# Fitting a minibinder to an alanine-rich helical surface

How does a protein grip a surface that offers so little to hold? This site on a C-type lysozyme inhibitor domain-containing protein from the Telluria group is mostly helical and rich in alanine. A binder must cover those small methyl groups closely while accommodating the aromatic and charged side chains around them.

Target sequence: MQSRDAALAVIYAAARAKAKPTQQKRLAVEQKGWWNGVRDCWKADDLRACIVTNYELRTVELQTSWSLAPSHAPVHFRCADGADIDVTYFDTQPPSLIATRKQEQSLMRAALAASGARYIGRNESLWERQGEVRVTWGYQAPETTCSKR

The starting minibinder has 76 residues and meets the site with β-strands and loops.

Starting design: MKFEIEDFFEFLGVKIAIFRHLKTGKKFVVAARYNRKEKKYKPYIEDIPGMGKFSKKEQEEAKSYLMYLLKYNFKQ

All structures and binding outcomes here come from computational prediction, not from measurement. Each mutant is compared with the parent sequence, the best design up to that point. Target residues are identified as such, and all others belong to the binder.

## 1. Positions 9 and 27

Q: What does Phe9→Thr/Lys27→Phe, in the first and third strands, do to the starting design?

A: Predicted binding is sharply reduced. In the parent sequence, Phe9 rests against target Ala13 and Arg16, while Lys27 hydrogen-bonds to the backbone of target Ala17. Threonine covers less surface and a phenyl ring cannot donate that bond, so either could be responsible. The mutant has no reliable pose to inspect.

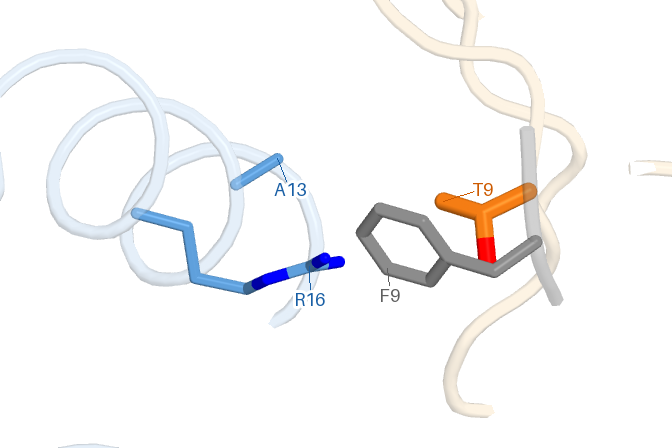
Phe9→Thr beside target Ala13 and Arg16, with the old side chain gray, the new one orange and target residues blue. These views use one predicted model apiece and draw its polar contacts as dashes; some don't hold up in repeat predictions, and the text doesn't count them.

## 2. Position 16

Q: How does Ile16→Phe, in the second strand, fare?

A: It is predicted to impair binding severely. Ile16 covers target Ala9 and Ala13, and with phenylalanine the binder cannot be placed with confidence. The ring may lack room in these surroundings, which include the bulky Phe9.

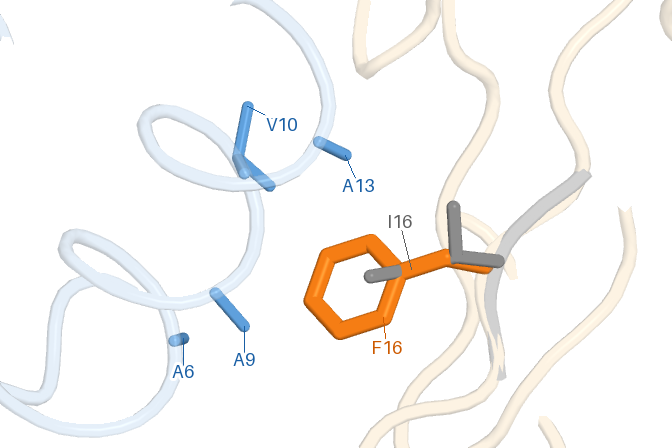
Ile16→Phe laid onto the earlier design's pose, near target Ala6, Ala9, Val10 and Ala13.

## 3. Positions 18 and 27

Q: What follows from Ile18→Met/Lys27→Asp, on adjacent strands?

A: The mutant is a far poorer predicted binder, with an uncertain pose. Both original residues touch target Ala17. Methionine is more flexible than isoleucine, and aspartate cannot donate a hydrogen bond to a backbone carbonyl as lysine can. Their effects cannot be separated.

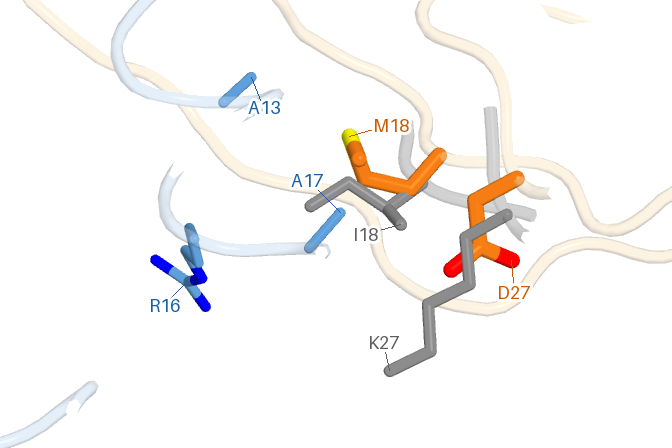
Ile18→Met/Lys27→Asp near target Ala13, Arg16 and Ala17.

## 4. Positions 12 and 48

Q: What about the loop substitutions Leu12→Asn/Ile48→Leu?

A: Predicted binding is greatly reduced, and no dependable pose emerges. Leu12 lies against target Asp5, Leu8, Ala9 and Tyr55, and Ile48 against target Val10, Ala14 and Leu68. A polar amide probably suits the first, largely nonpolar patch badly, although the altered branching at 48 could also matter.

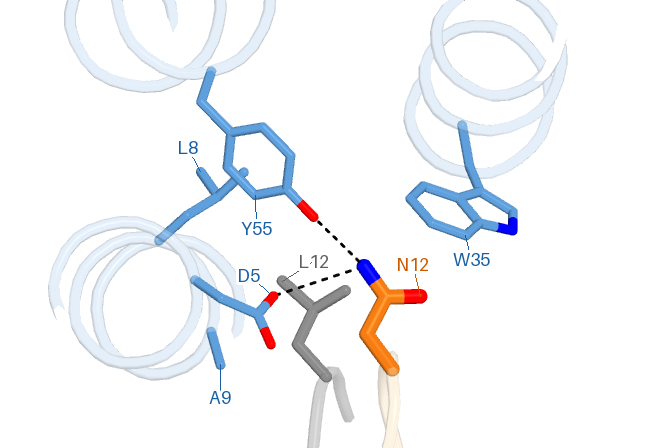
Leu12→Asn among target Asp5, Leu8, Ala9, Trp35 and Tyr55.

## 5. Positions 7 and 29

Q: How does the design respond to Asp7→Gly/Val29→Asn, both in strands?

A: The pair is predicted to impair binding heavily, leaving the binder's placement unresolved. Asp7 forms a salt bridge with target Arg16, and Val29 covers target Ala13 and Ala14. Glycine removes the charge and may loosen the strand, while asparagine offers polar atoms to methyl groups that cannot hydrogen-bond.

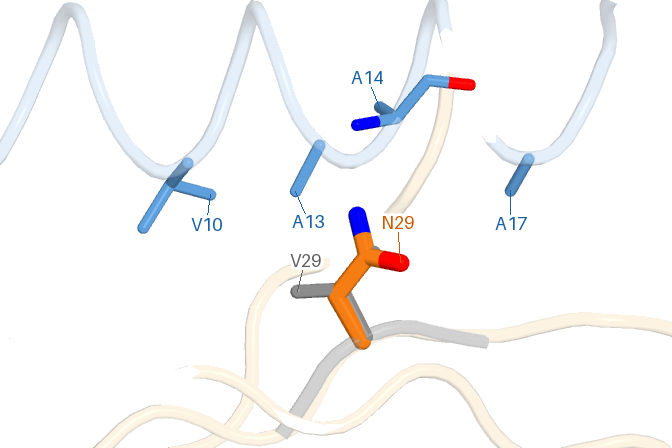
Val29→Asn laid onto the earlier design's pose, near target Val10, Ala13, Ala14 and Ala17.

## 6. Positions 9 and 16

Q: What happens with Phe9→Asp/Ile16→Phe, on neighbouring strands?

A: Predicted binding is improved, and this mutant becomes the parent sequence. Asp9 gives up the old ring's contact with target Ala13 and forms a salt bridge with target Arg16. Phe16 leaves target Ala9 and spreads over target Tyr12, Ala13 and Arg16. Nearby, Phe11 reaches target Trp34 and Leu12 reaches target Trp35.

Since Phe16 alone fares badly in mutant 2, its value depends on position 9. Aspartate plausibly makes room for the ring while supplying a complementary charge, though it is never tested alone.

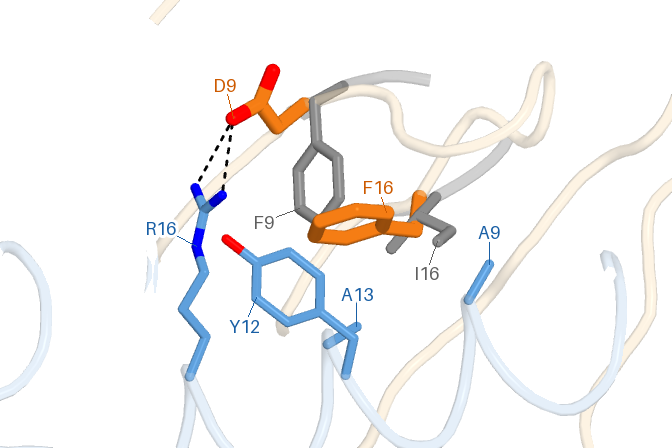
Phe9→Asp/Ile16→Phe with target Ala9, Tyr12, Ala13 and Arg16.

## 7. Position 51

Q: Does the loop substitution Met51→Leu make a difference?

A: Predicted binding is essentially unchanged, so Met51 stays. Leucine keeps the contacts with target Ala14 and Lys18 but loses target Leu68, suggesting that methionine's extra reach is dispensable.

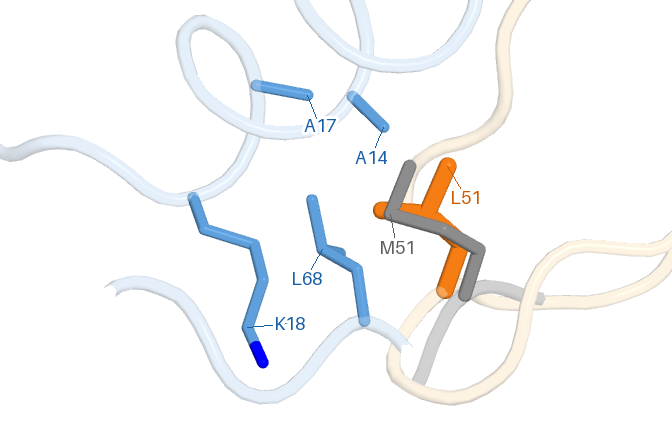
Met51→Leu near target Ala14, Ala17, Lys18 and Leu68.

## 8. Positions 16 and 33

Q: What is the effect of Phe16→Leu/Arg33→Gln, in the second and third strands?

A: This mutant is a poorer predicted binder. Leu16 sits over target Ala9, Val10 and Ala13, abandoning the ring's contacts with target Tyr12 and Arg16. Arg33 hydrogen-bonds to the backbone of target Gln2, whereas Gln33 only grazes that region. Tyr44 also loses its backbone hydrogen bond to target Ala6. Either substitution could underlie the decline.

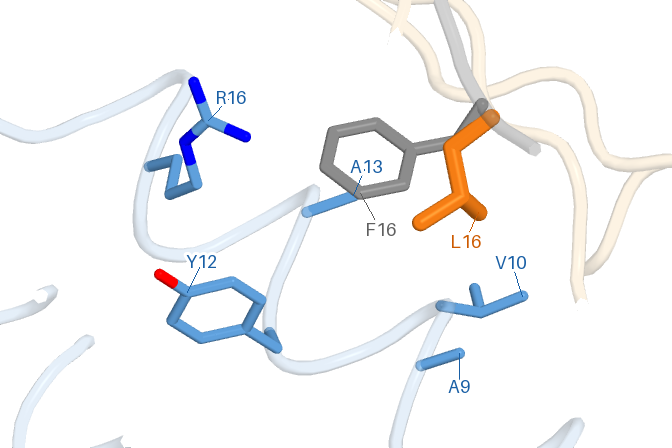
Phe16→Leu with target Ala9, Val10, Tyr12, Ala13 and Arg16.

## 9. Position 6

Q: Where does Glu6→Val, in the first strand, leave the design?

A: Predicted binding stays about level, and the parent sequence is kept. Glu6 only brushes target Ala17 and valine makes no lasting contact, so little seems to be at stake here.

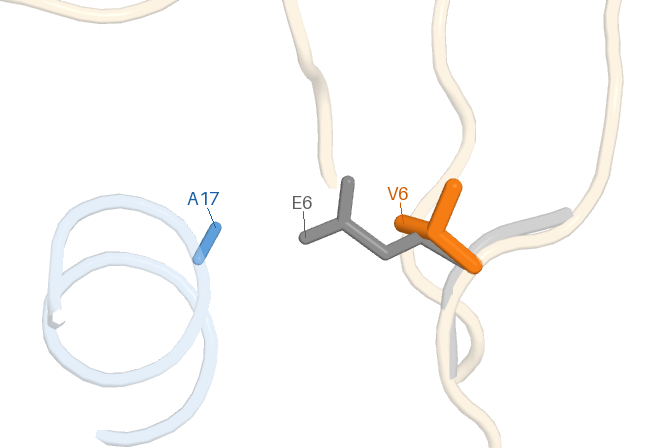
Glu6→Val near target Ala17.

## 10. Positions 16 and 18

Q: What comes of Phe16→Leu/Ile18→Leu, both in the second strand?

A: Predicted binding is drastically reduced, with no trustworthy pose. Phe16 and Ile18 together flank target Arg16, with Ile18 also touching target Ala17. Leucine is greasy too, but it has neither the flat ring nor the strand-favoring β-branch, so shape may matter at either position.

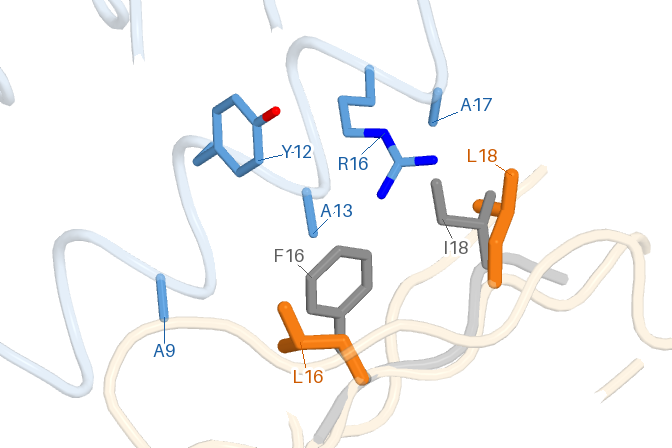
Phe16→Leu/Ile18→Leu with target Ala9, Tyr12, Ala13, Arg16 and Ala17.

## 11. Positions 11 and 44

Q: How does Phe11→Met/Tyr44→Lys, in the first and fourth strands, compare?

A: Predicted binding is much the same, and neither substitution is adopted. Met11 keeps the ring's contacts with target Ala9, Tyr12 and Gln31, while target Trp34 passes to Leu12. Lys44 loses tyrosine's hold on target Ala6 and Val10, including the hydrogen bond. Neither ring appears essential, unless opposing effects cancel.

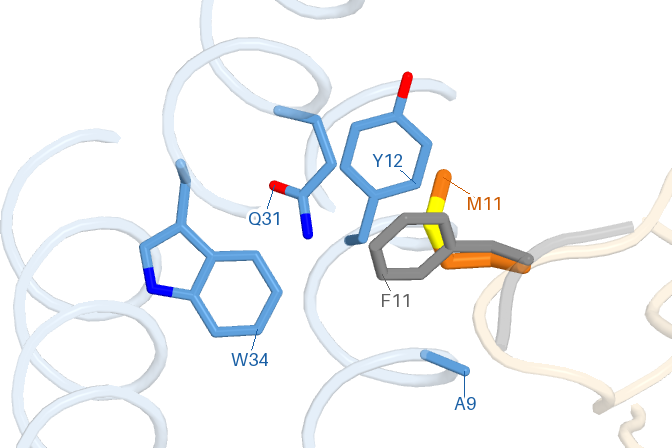
Phe11→Met with target Ala9, Tyr12, Gln31 and Trp34.

## 12. Position 11

Q: And Phe11→Val on its own?

A: It is predicted to improve binding, and Val11 joins the parent sequence. Valine still meets target Ala9, Tyr12 and Gln31, and Leu12 takes over target Trp34, while Phe16 loses target Tyr12. Similar shifts accompany Met11, so contacts alone do not explain the gain. Valine's compact shape and preference for strands may help.

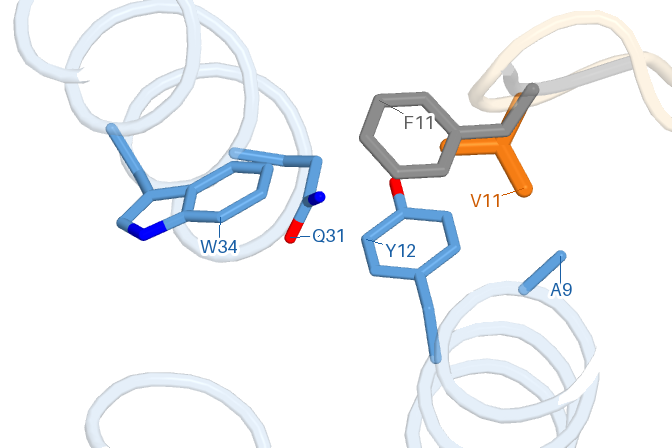
Phe11→Val with target Ala9, Tyr12, Gln31 and Trp34.

## 13. Position 33

Q: What does Arg33→Lys do in the third strand?

A: It leaves predicted binding about where it was, so Arg33 remains. Lysine no longer lies against target Ala6 but still hydrogen-bonds to target Gln2. Either long, positively charged donor seems to serve.

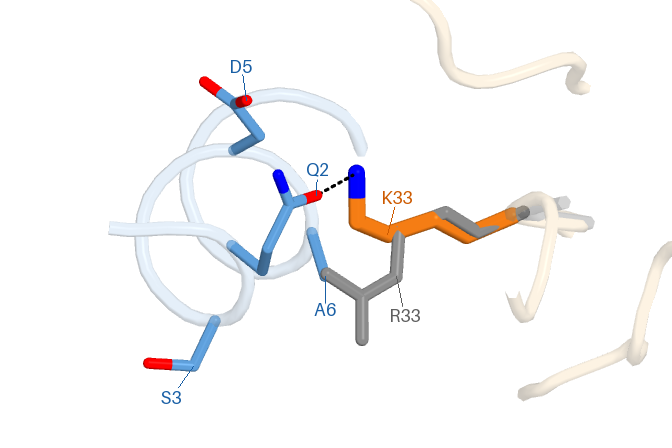
Arg33→Lys near target Gln2, Ser3, Asp5 and Ala6.

## 14. Positions 7 and 49

Q: What results from Asp7→Ser/Pro49→Leu, one in a strand and one in a loop?

A: Predicted binding is practically unchanged, and the parent sequence stands. Serine loses the salt bridge to target Arg16, perhaps affordably because Asp9 also pairs with it. Leu49 covers target Leu68, Ala69 and Pro70 as proline does.

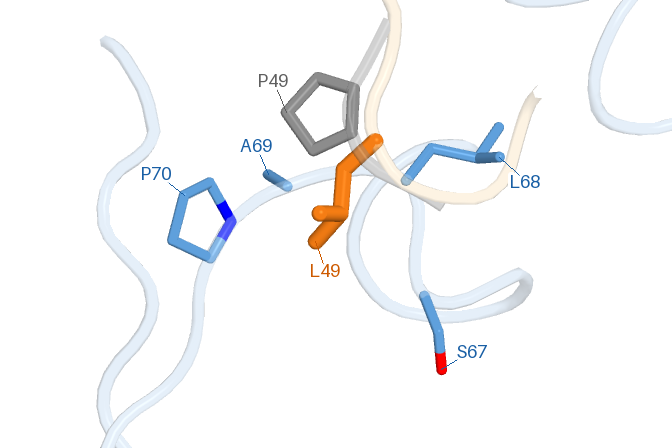
Pro49→Leu beside target Ser67, Leu68, Ala69 and Pro70.

## 15. Positions 9 and 16

Q: How does Asp9→Phe/Phe16→Val turn out?

A: The mutant is a much poorer predicted binder and has no settled pose. It removes both the Asp9 salt bridge to target Arg16 and the ring covering target Ala13 and Arg16. That undoes the arrangement from mutant 6, and valine may be too short to compensate.

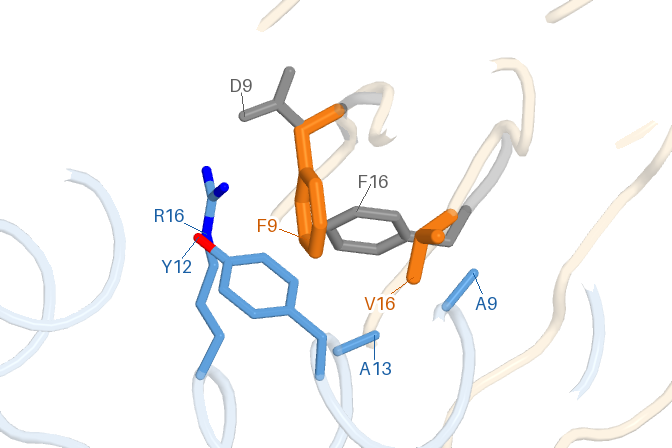
Asp9→Phe/Phe16→Val laid onto the earlier design's pose, with target Ala9, Tyr12, Ala13 and Arg16.

## 16. Positions 11 and 31

Q: What does Val11→Leu/Ala31→Glu bring to the first and third strands?

A: Predicted binding is strongly reduced. Leu11 touches the same target residues as valine: Ala9, Tyr12 and Gln31. Ala31 scarcely reaches target Val10, but Glu31 presses against it, while Phe16 loses target Arg16 and Tyr44 loses target Ala6. A larger, charged group against nonpolar surface is a plausible cause, though leucine cannot be cleared.

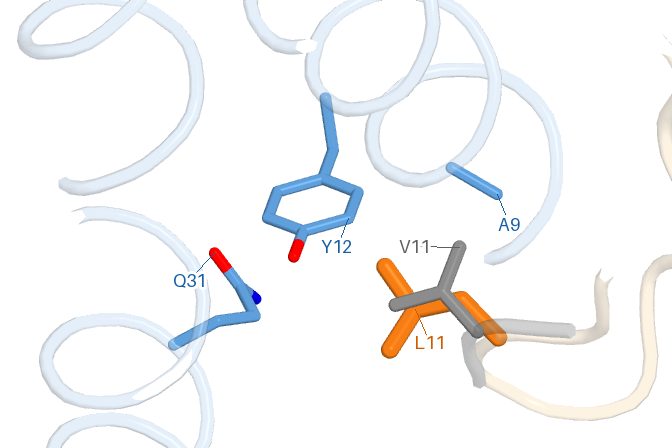
Val11→Leu with target Ala9, Tyr12 and Gln31.

## 17. Positions 6 and 16

Q: What happens with the strand substitutions Glu6→Asp/Phe16→Trp?

A: Predicted binding holds roughly steady, and neither is carried forward. Asp6 drops glutamate's faint contact with target Ala17. Trp16 keeps target Ala13 and Arg16 and adds target Tyr12, but Ile18 loses target Arg16. The larger ring apparently fits without a net benefit.

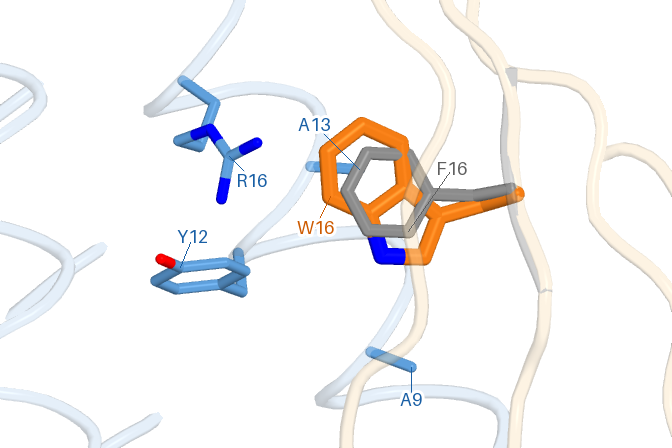
Phe16→Trp with target Ala9, Tyr12, Ala13 and Arg16.

## 18. Position 12

Q: Does Leu12→Ile, in the loop after the first strand, change anything?

A: Predicted binding is effectively unchanged, so Leu12 stays. Isoleucine keeps target Asp5, Leu8, Trp34 and Trp35 and adds target Ala9, while Arg33 gains a salt bridge with target Asp5. Either isomer seems to suit this patch, and extra contacts do not guarantee a gain.

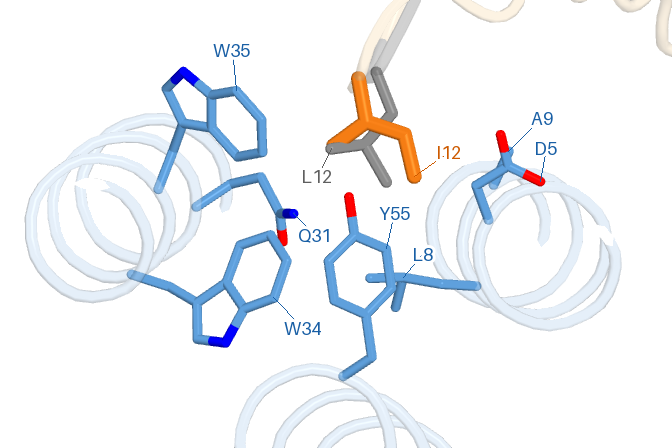
Leu12→Ile among target Asp5, Leu8, Ala9, Trp34 and Trp35.

## 19. Positions 22 and 46

Q: What is the outcome of Leu22→Lys/Glu46→Asn, both in loops?

A: The mutant is a comparable predicted binder and is not adopted. Neither residue at 22 stays in touch with the target. Asn46 lies against target Val10 as glutamate does, suggesting that this contact needs no charge.

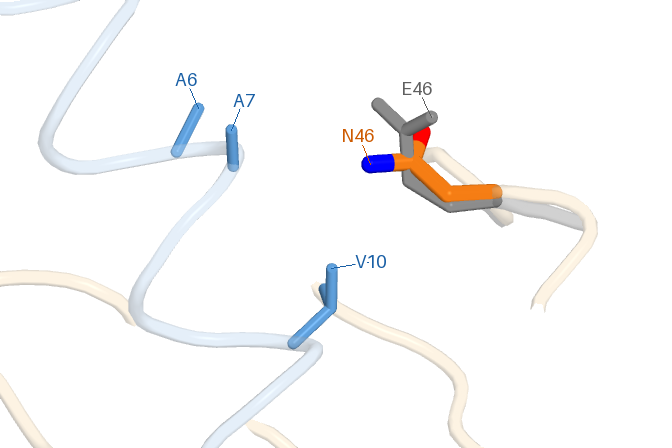
Glu46→Asn near target Ala6, Ala7 and Val10.

## What this target wants from a binder

The best design is mutant 12, carrying Phe9→Asp/Phe11→Val/Ile16→Phe. It is a far better predicted binder than the starting design, and its interface is modelled with confidence.

Final design: MKFEIEDFDEVLGVKFAIFRHLKTGKKFVVAARYNRKEKKYKPYIEDIPGMGKFSKKEQEEAKSYLMYLLKYNFKQ

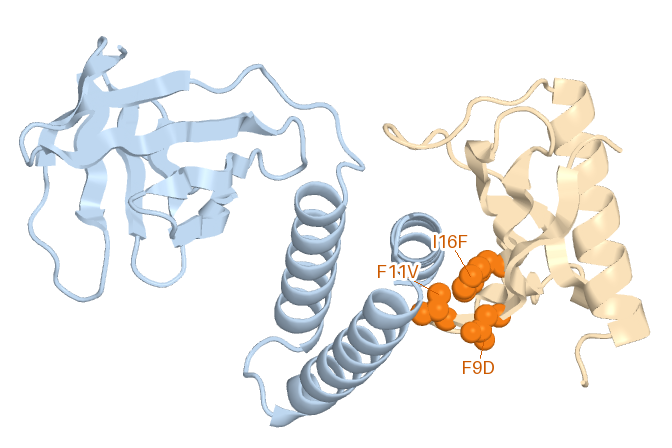
The whole final complex, with the target pale blue, the binder pale orange and side chains that differ from the start as orange spheres.

The predictions favor aspartate at binder position 9, paired with target Arg16, together with phenylalanine or tryptophan at 16 over target Ala13 and Arg16. They favor compact valine at 11, and leucine or isoleucine at 12 against target Leu8, Trp34 and Trp35. Arginine or lysine at 33 reaches target Gln2, and nonpolar residues at 49 and 51 cover the site's edge. Positions 6, 7, 22, 44 and 46 appear more forgiving.

Other guidance rests on paired substitutions and is less certain. The predictions favor keeping Ile18, Val29 and Ile48 against the helix, Lys27 at the backbone of target Ala17, and small Ala31 opposite target Val10. They argue against polar replacements at 12 and 29, added bulk and charge at 31, and trading the ring at 16 for leucine or valine once Asp9 is in place. The clearest combination to avoid is phenylalanine at both 9 and 16, since the same ring can hurt or help predicted binding depending on its neighbour.